# A nanobody against a RelE/ParE family toxin

The target was a RelE/ParE family toxin from a type II toxin-antitoxin system. Its binding site combined an N-terminal strand, neighboring helices and a hydrophobic patch formed by residues further along the chain.

Target sequence: MEFNENAYSLIISETVQEQLRGIKDYISANYFSEQAGANTVRNILYGLERLEVFPEAGFDADERVGCIIYPPLKTRCIILGDYLAFYHILEDRKAVFVSDIIHSKQDYIRLFKKK

Starting nanobody: QVQLVETGGGLVQPGGSLRLSCTASGFSLSNYATRWVRQAPGKGLEWLSGIAQISGLKTYADSVKGRFTISRDNAKNTLYLQMNSLQPDDTAVYFCAAISMFVSSNSPGGDPLTYWGQGTQVTVSS

The predicted pose of the binder on its target:
């Protein structure tokens, strides 16, 4: 199904690009397969593209963490397999900006509260 | 040399059809999110349609849905816009764009690298 509204542009921060590289390297080493690492990253990016159409699909991360993670922005989070993607909707630019990819088992609440 | 070149514009009568092409050189369109936009005389830019980089999901503005079809031929490094049932208010300069999702910034204010074509004129007139 195609939507009638202009799609949001997906923007991936430099930090997330480094995080995706780290995920690729970890998976490749753990499974002895460069293809497994590359496929994991591709699947994360494929999942993120859903936000181009459904930018409000994620839950309220600020509420979950108990603070405004990136003031003055509202931070949302979407679950992508074993990973959490943290992002912001930029209505003035019609964009979704992805700021962090964190493994779901990491203590991201503690990490973000020191920001 | 990096460039996008639109072709296929021209004069057409109401109800007619045109197919626009946008060919990239110096880079691969398959590595970018791709868009068609237009600018009518005295108006701002209007987004029309796009193809997502990874999934290939196609999206359309309400004003053109059902009449326009976006497609991409990666082997020819070319983006297309098939325009049917054209009306006088479709008269505009049509641009293609390629937008990188990857920025060299951690600030939400960072601008994605965008390549634009020069535009091609479409005129729908009796």
């Amino acid at each position: 199904m195609e939507f009638n509204e202009n799609a949001y542009s997906l923007i991936i921060s430099e930090t997330v690009q480094e995080q995706l590289r780290g995920i690729k390297d970890y998976i490749s080493a753990n499974y002895f397969s460069e293809q497994a690492g590359a496929n994991t990253v591709r699947n994360i990016l494929y999942g993120l593209e859903r936000l181009e159409v459904f930018p409000e699909a994620g839950f309220d991360a600020d509420e979950r963490v108990g603070c405004i993670i990136y003031p003055p922005l509202k931070t949302r989070c979407i679950i992508l397999g074993d990973y959490l993607a943290f992002y912001h909707i930029l209505e003035d630019r019609k964009a979704v900006f992805v700021s962090d990819i964190i493994h779901s088992k990491q203590d991201y609440i503690r990490l973000f509260k020191k920001k | 040399q990096v460039q996008l070149v639109e072709t296929g514009g021209g004069l057409v009568q109401p109800g007619g059809s045109l197919r626009l092409s946008c060919t990239a050189s110096g880079f691969s369109l398959s590595n970018y999110a791709t868009r068609w936009v237009r600018q009518a005389p005295g108006k701002g830019l209007e987004w029309l349609s796009g193809i997502a980089q990874i999934s290939g999901l196609k999206t359309y503005a309400d004003s053109v849905k059902g009449r326009f079809t976006i497609s991409r031929d990666n082997a020819k490094n070319t983006l297309y816009l098939q325009m049917n049932s054209l009306q006088p208010d479709d008269t505009a300069v049509y641009f293609c764009a390629a937008i990188s999702m990857f920025v060299s910034s951690n600030s939400p204010g960072g601008d994605p690298l965008t390549y634009w074509g020069q535009g091609t004129q479409v005129t729908v007139s009796s």

The binder's CDR3 paired with the toxin's backbone at Ile12 and Glu14, while CDR2 lay against the helix bearing Leu45, Tyr46 and Glu49. Numbering is sequential along each chain and follows no antibody scheme. All structures and outcomes were computed, and none was tested by experiment.

## 1. F102Q

Phe102 in CDR3, which nestled against the toxin's Ile12, Gln17 and Leu45, became glutamine. The calculation strongly disfavored the mutation and yielded no reliable complex. A polar amide was probably a poor substitute for a ring lying between aliphatic side chains.

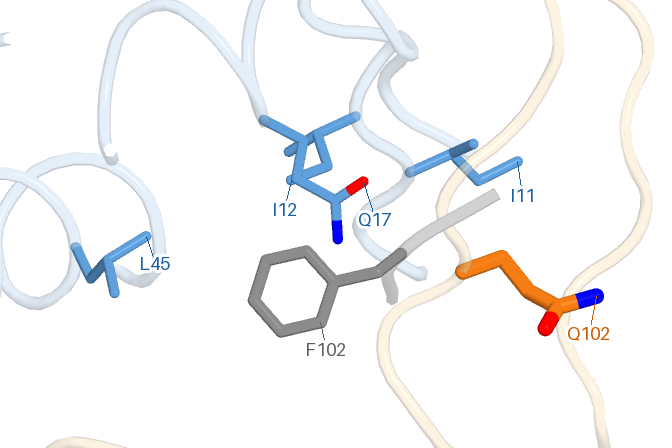
F102Q is shown with the old side chain gray, the new one orange, and toxin Ile11, Ile12, Gln17 and Leu45 blue. Here and below, any dashes link polar atoms that lie close in one sampled model; the text counts only contacts that most of the models share.

## 2. Q53Y

Tyrosine replaced CDR2's Gln53, whose backbone hydrogen-bonded to toxin Glu49. The prediction was essentially unchanged, and glutamine stayed. The bond persisted, consistent with a contact that needed no particular side chain.

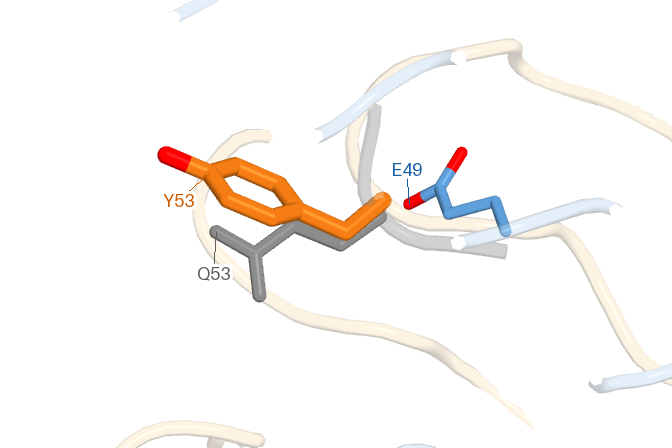
Q53Y is shown beside toxin Glu49.

## 3. I54V/D111E

Ile54 in CDR2 was shortened to valine, and Asp111 in CDR3 lengthened to glutamate. The isoleucine had touched toxin Arg42, Leu45, Tyr46 and Glu49, while the aspartate had formed a salt bridge with Arg93. The pair came out ahead in the prediction and became the running best.

Val54 lost Arg42 but kept the other contacts, including a backbone hydrogen bond to Glu49, and Glu111 only grazed Arg93. These losses did not explain the gain, and neither mutation could be credited alone.

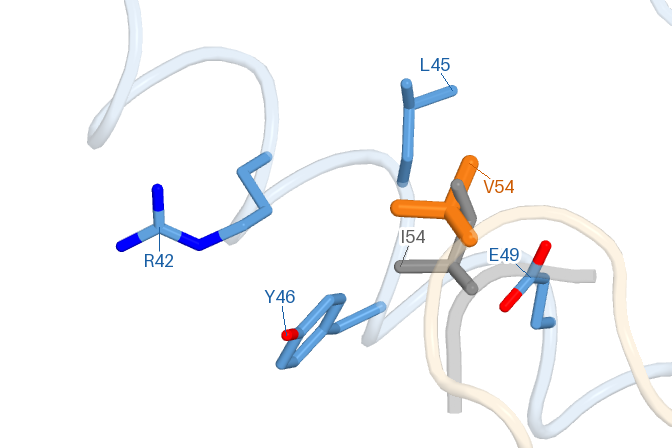
I54V is shown with toxin Arg42, Leu45, Tyr46 and Glu49.

## 4. P108I

Pro108 in CDR3 rested on toxin Leu73, Leu90 and Phe97, with its backbone hydrogen-bonded to Arg93. With isoleucine there, the modelled interaction got weaker. Ile108 additionally reached toxin Tyr70 and His88, while the Arg93 bond passed to binder Gly109. The branched side chain may have shifted the loop at a cost that outweighed its wider reach.

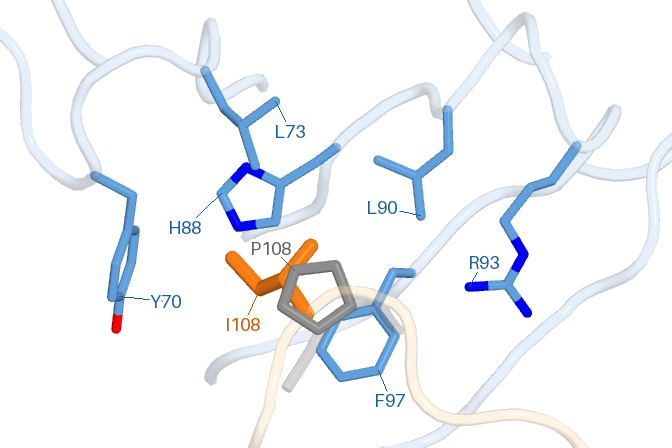
P108I is shown among toxin Tyr70, Leu73, His88, Leu90, Arg93 and Phe97.

## 5. S105T/S107K

In CDR3, threonine replaced Ser105, a backbone partner of toxin Glu14, and lysine replaced Ser107, which brushed Phe97. The variant drew level with the running best in the prediction and was not kept. Both contacts stayed as before, suggesting that neither side chain contributed much.

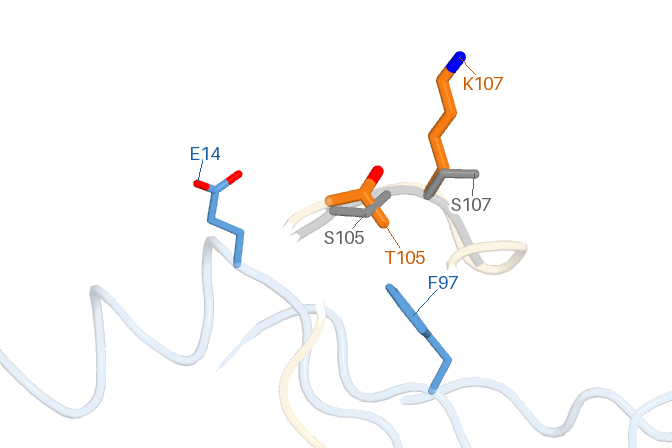
S105T/S107K is shown with toxin Glu14 and Phe97.

## 6. L57F

Leu57 in CDR2, in marginal contact with toxin Glu49 and Val53, became phenylalanine. The calculation showed no clear preference, so leucine remained. The ring settled against Val53, but this hydrophobic contact apparently offered little net benefit.

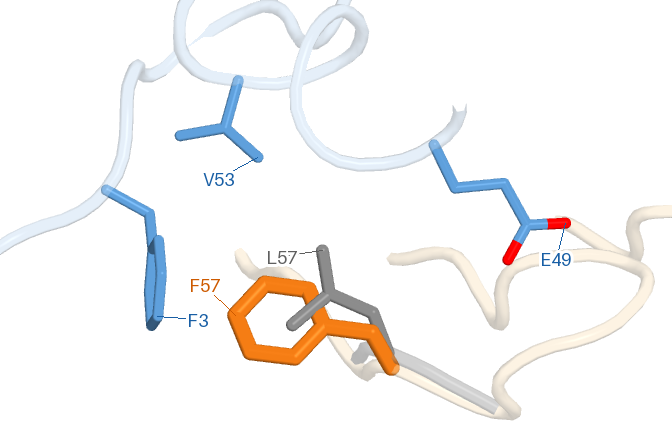
L57F is shown near toxin Phe3, Glu49 and Val53.

## 7. R35L

Leucine replaced CDR1's Arg35, which hydrogen-bonded to Ser9 on the toxin's strand. The variant fell far behind in the prediction, with no dependable binding geometry. Leucine has neither arginine's reach nor its hydrogen-bond donors and charge, any of which may have mattered here.

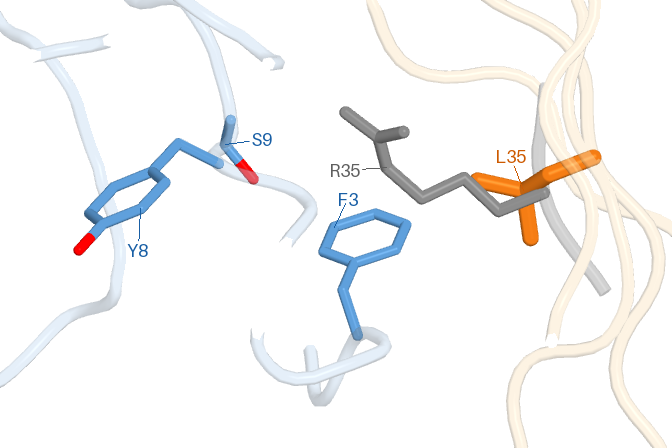
R35L is shown with toxin Phe3, Tyr8 and Ser9.

## 8. K58I

Lys58 in CDR2, which had no consistent contact with the toxin, became isoleucine. The modelled interaction got stronger, and the mutation joined the running best. Ile58 only skimmed toxin Phe3, while packing against Glu49 passed from binder Val54 to Met101. A small adjustment of the loops was plausible, although the contacts gave no clear cause.

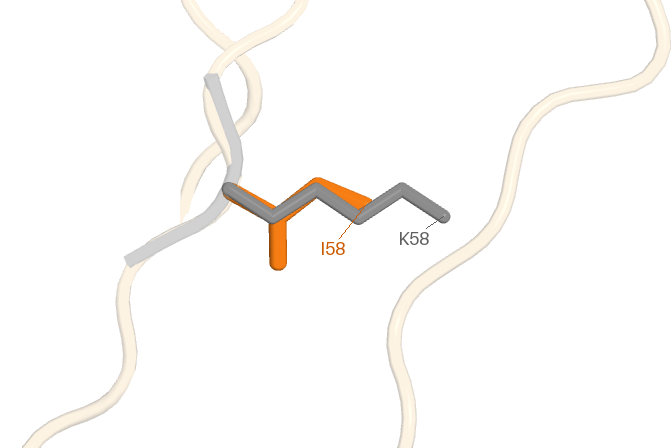
K58I is shown with no toxin residue close enough to be drawn.

## 9. A52K

The small Ala52 of CDR2, lying against toxin Glu49, was changed to lysine. The calculation disfavored this variant. Lys52 still touched Glu49 and gained a salt bridge with toxin Glu52, but binder Gln53 lost its backbone bond to Glu49, and framework Trp47 moved from toxin Asn6 to Phe3 and Asn4. Accommodating the long side chain probably cost more than the charge pairing returned.

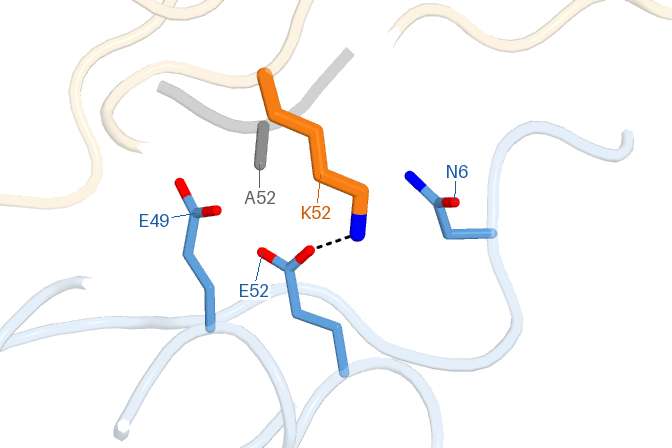
A52K is shown with toxin Asn6, Glu49 and Glu52.

## 10. M101F

Phenylalanine replaced CDR3's Met101, which touched toxin Leu10, Ile12 and Glu49 and paired with the Ile12 backbone. The modelled interaction got much weaker. Phe101 kept all these contacts and added Leu45, so no lost partner accounted for the result. A rigid ring may have fitted poorly where flexible methionine could adapt.

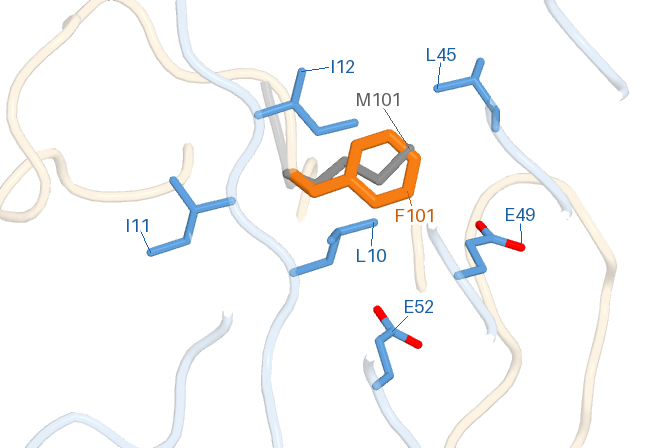
M101F is shown among toxin Leu10, Ile11, Ile12, Leu45, Glu49 and Glu52.

## 11. S104D

Ser104 in CDR3, just within reach of toxin Glu14, became aspartate. This design came out behind in the prediction. Asp104 remained at the fringe of Glu14, so repulsion between the carboxylates was a plausible cause. Elsewhere, binder Trp47 lost toxin Asn6, and binder Val54 regained its packing against Glu49.

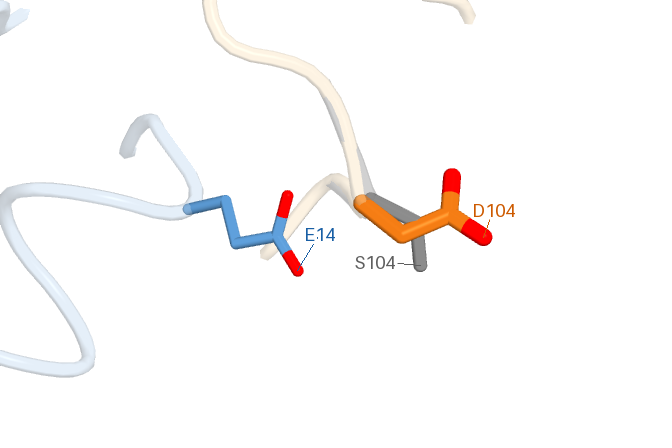
S104D is shown beside toxin Glu14.

## 12. P108W

Tryptophan took the place of binder Pro108 on the toxin's Leu73, Leu90 and Phe97 patch. The mutation was disfavored by the calculation. Trp108 held the patch and the Arg93 backbone bond, and also reached toxin Pro72. Further away, binder Arg35 gained a hydrogen bond to Ser9 and binder Met101 lost Glu49, hinting that the bulky ring altered how the nanobody sat.

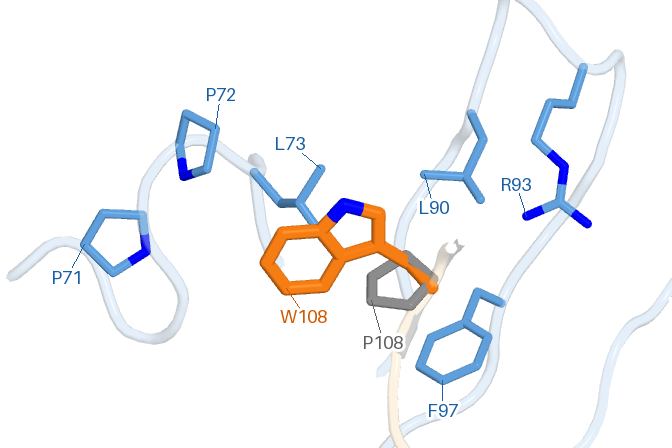
P108W is shown with toxin Pro71, Pro72, Leu73, Leu90, Arg93 and Phe97.

## 13. G110A

Gly110 in CDR3, hydrogen-bonded through its backbone to toxin Arg93, became alanine. The calculation favored the change, which was carried forward. Ala110 made the same bond and found no new partner. Since alanine restricts backbone motion, it may have steadied the loop in its bound shape.

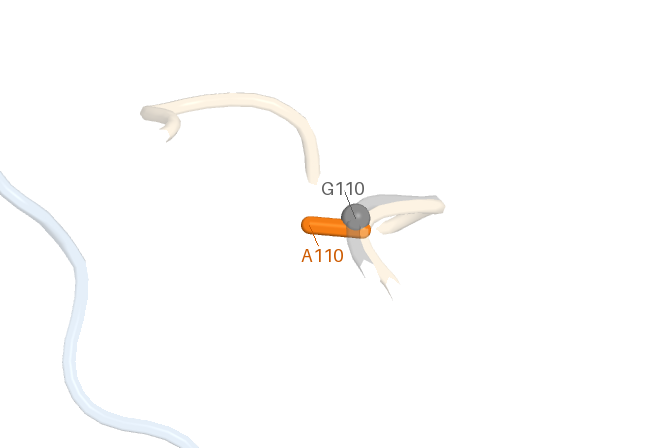
G110A is shown without toxin residues, none being near enough to draw.

## 14. M101K/N106D

Lysine replaced binder Met101, which lay against toxin Leu10 and Ile12, and aspartate replaced binder Asn106, which hydrogen-bonded to Thr15 and the Glu14 backbone. The pair finished far behind the running best in the prediction.

Both new residues preserved those contacts, but binder Val54 and Phe102 lost toxin Leu45. A charge in hydrophobic surroundings or an acid near Glu14 could have been responsible, and the trial did not separate them.

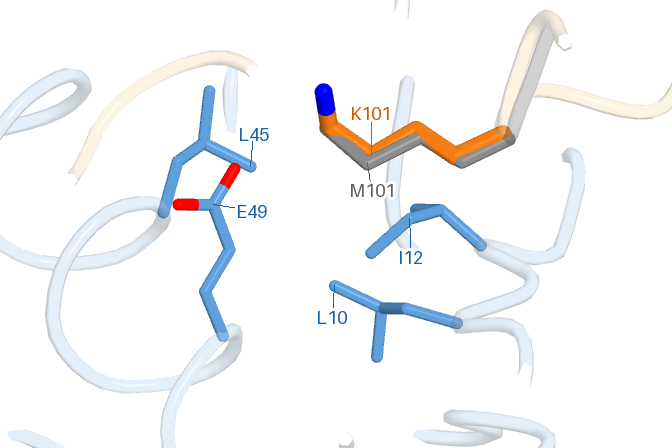
M101K is shown with toxin Leu10, Ile12, Leu45 and Glu49.

## 15. S55P

Ser55 in CDR2 leaned on toxin Tyr46 and hydrogen-bonded to Glu49 through both backbone and side chain. Proline in its place was heavily disfavored by the calculation, and no trustworthy complex emerged. Lacking both the amide hydrogen and the hydroxyl, proline probably could not hold the glutamate, and it may also have distorted the loop.

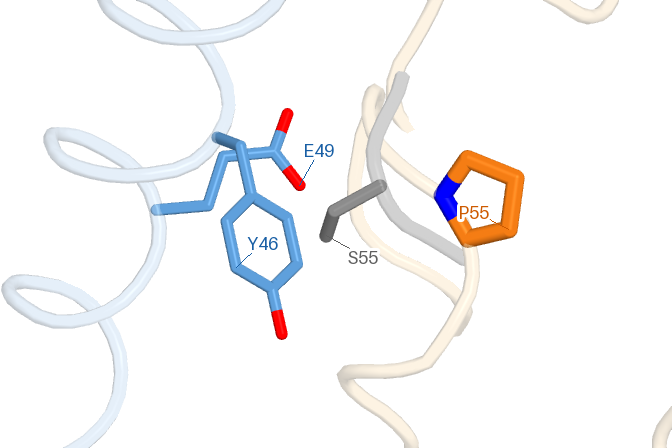
S55P is shown with toxin Tyr46 and Glu49.

## 16. A52R/V54A

In CDR2, Ala52 beside toxin Glu49 became arginine, while Val54, resting on Leu45 and Tyr46, became alanine. The prediction put this variant far behind and could not place it reliably. Crowding at position 52 would agree with the lysine result, but reduced hydrophobic contact at 54 could also have contributed.

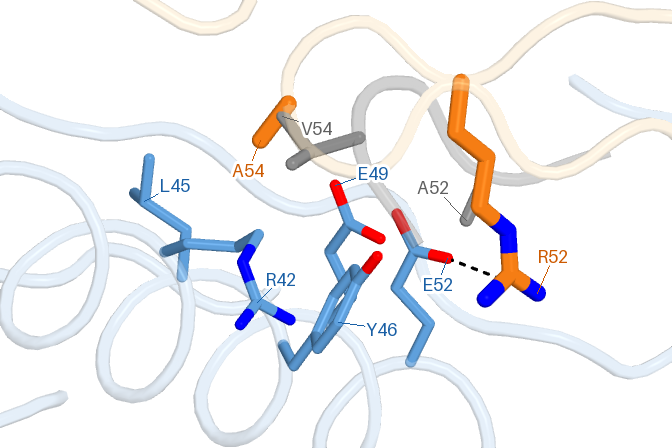
A52R/V54A is shown with toxin Arg42, Leu45, Tyr46, Glu49 and Glu52.

## 17. S105N

Binder Ser105, paired with the backbone of toxin Glu14, was changed to asparagine. The modelled interaction held steady, and serine was retained. As with threonine, the bond survived, suggesting that the main chain did the work here.

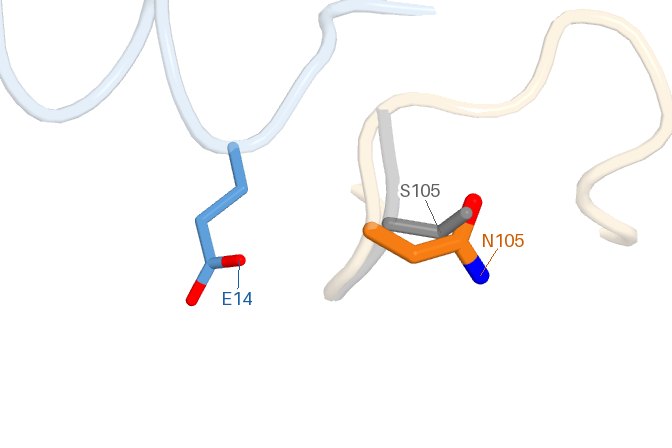
S105N is shown beside toxin Glu14.

## 18. P108M

Methionine replaced binder Pro108 against toxin Leu73, Leu90 and Phe97. The calculation rated the two about equally, leaving the running best unchanged. Met108 exchanged Leu90 for His88 and kept the backbone bond to Arg93. Its flexible, unbranched chain may have adapted to the patch more readily than isoleucine or tryptophan.

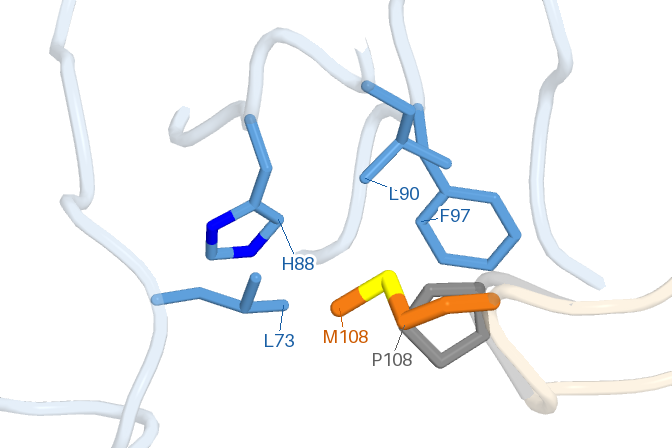
P108M is shown with toxin Leu73, His88, Leu90 and Phe97.

## The resulting design

The best design overall carried I54V/K58I/G110A/D111E. It came out far ahead of the starting nanobody in the prediction, with a confidently modelled interface.

Final sequence: QVQLVETGGGLVQPGGSLRLSCTASGFSLSNYATRWVRQAPGKGLEWLSGIAQVSGLITYADSVKGRFTISRDNAKNTLYLQMNSLQPDDTAVYFCAAISMFVSSNSPGAEPLTYWGQGTQVTVSS

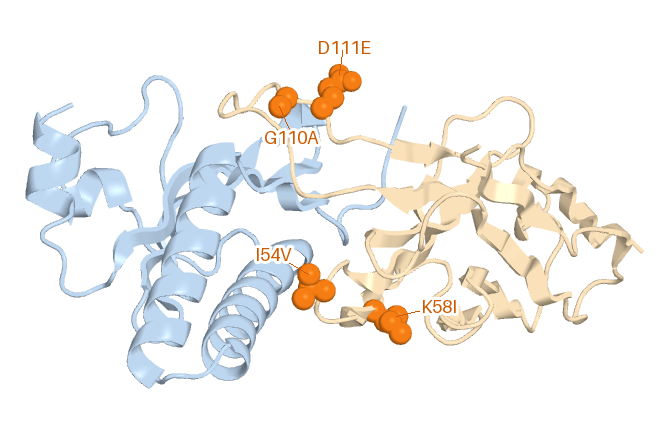
The whole final complex is shown with the toxin pale blue, the binder pale orange and side chains that differ from the start as orange spheres.

## What the toxin asks of a binder

In CDR3, the predictions favored backbone pairing from positions 101, 103 and 105 to toxin Ile12 and Glu14, supported by flexible, hydrophobic Met101 and aromatic Phe102. Proline or methionine at 108 suited the toxin's Leu73 and Phe97 patch, and alanine was preferred to glycine at 110.

In CDR2, they favored a small residue at 52, an aliphatic one at 54 (valine, gained together with Glu111), hydrogen-bond donors at 55 for toxin Glu49, and isoleucine over lysine at 58. In CDR1 they supported keeping Arg35, which formed a salt bridge with toxin Glu52 in the final model. Binder positions 53, 57, 105 and 107 tolerated the substitutions tried.

The predictions argued against glutamine at 102, phenylalanine at 101, proline at 55, leucine at 35, a long basic residue at 52, aspartate at 104, isoleucine or tryptophan at 108, and the charged pair M101K/N106D. Overall, they favored modest changes around an intact core over larger side chains that merely reached more of the toxin.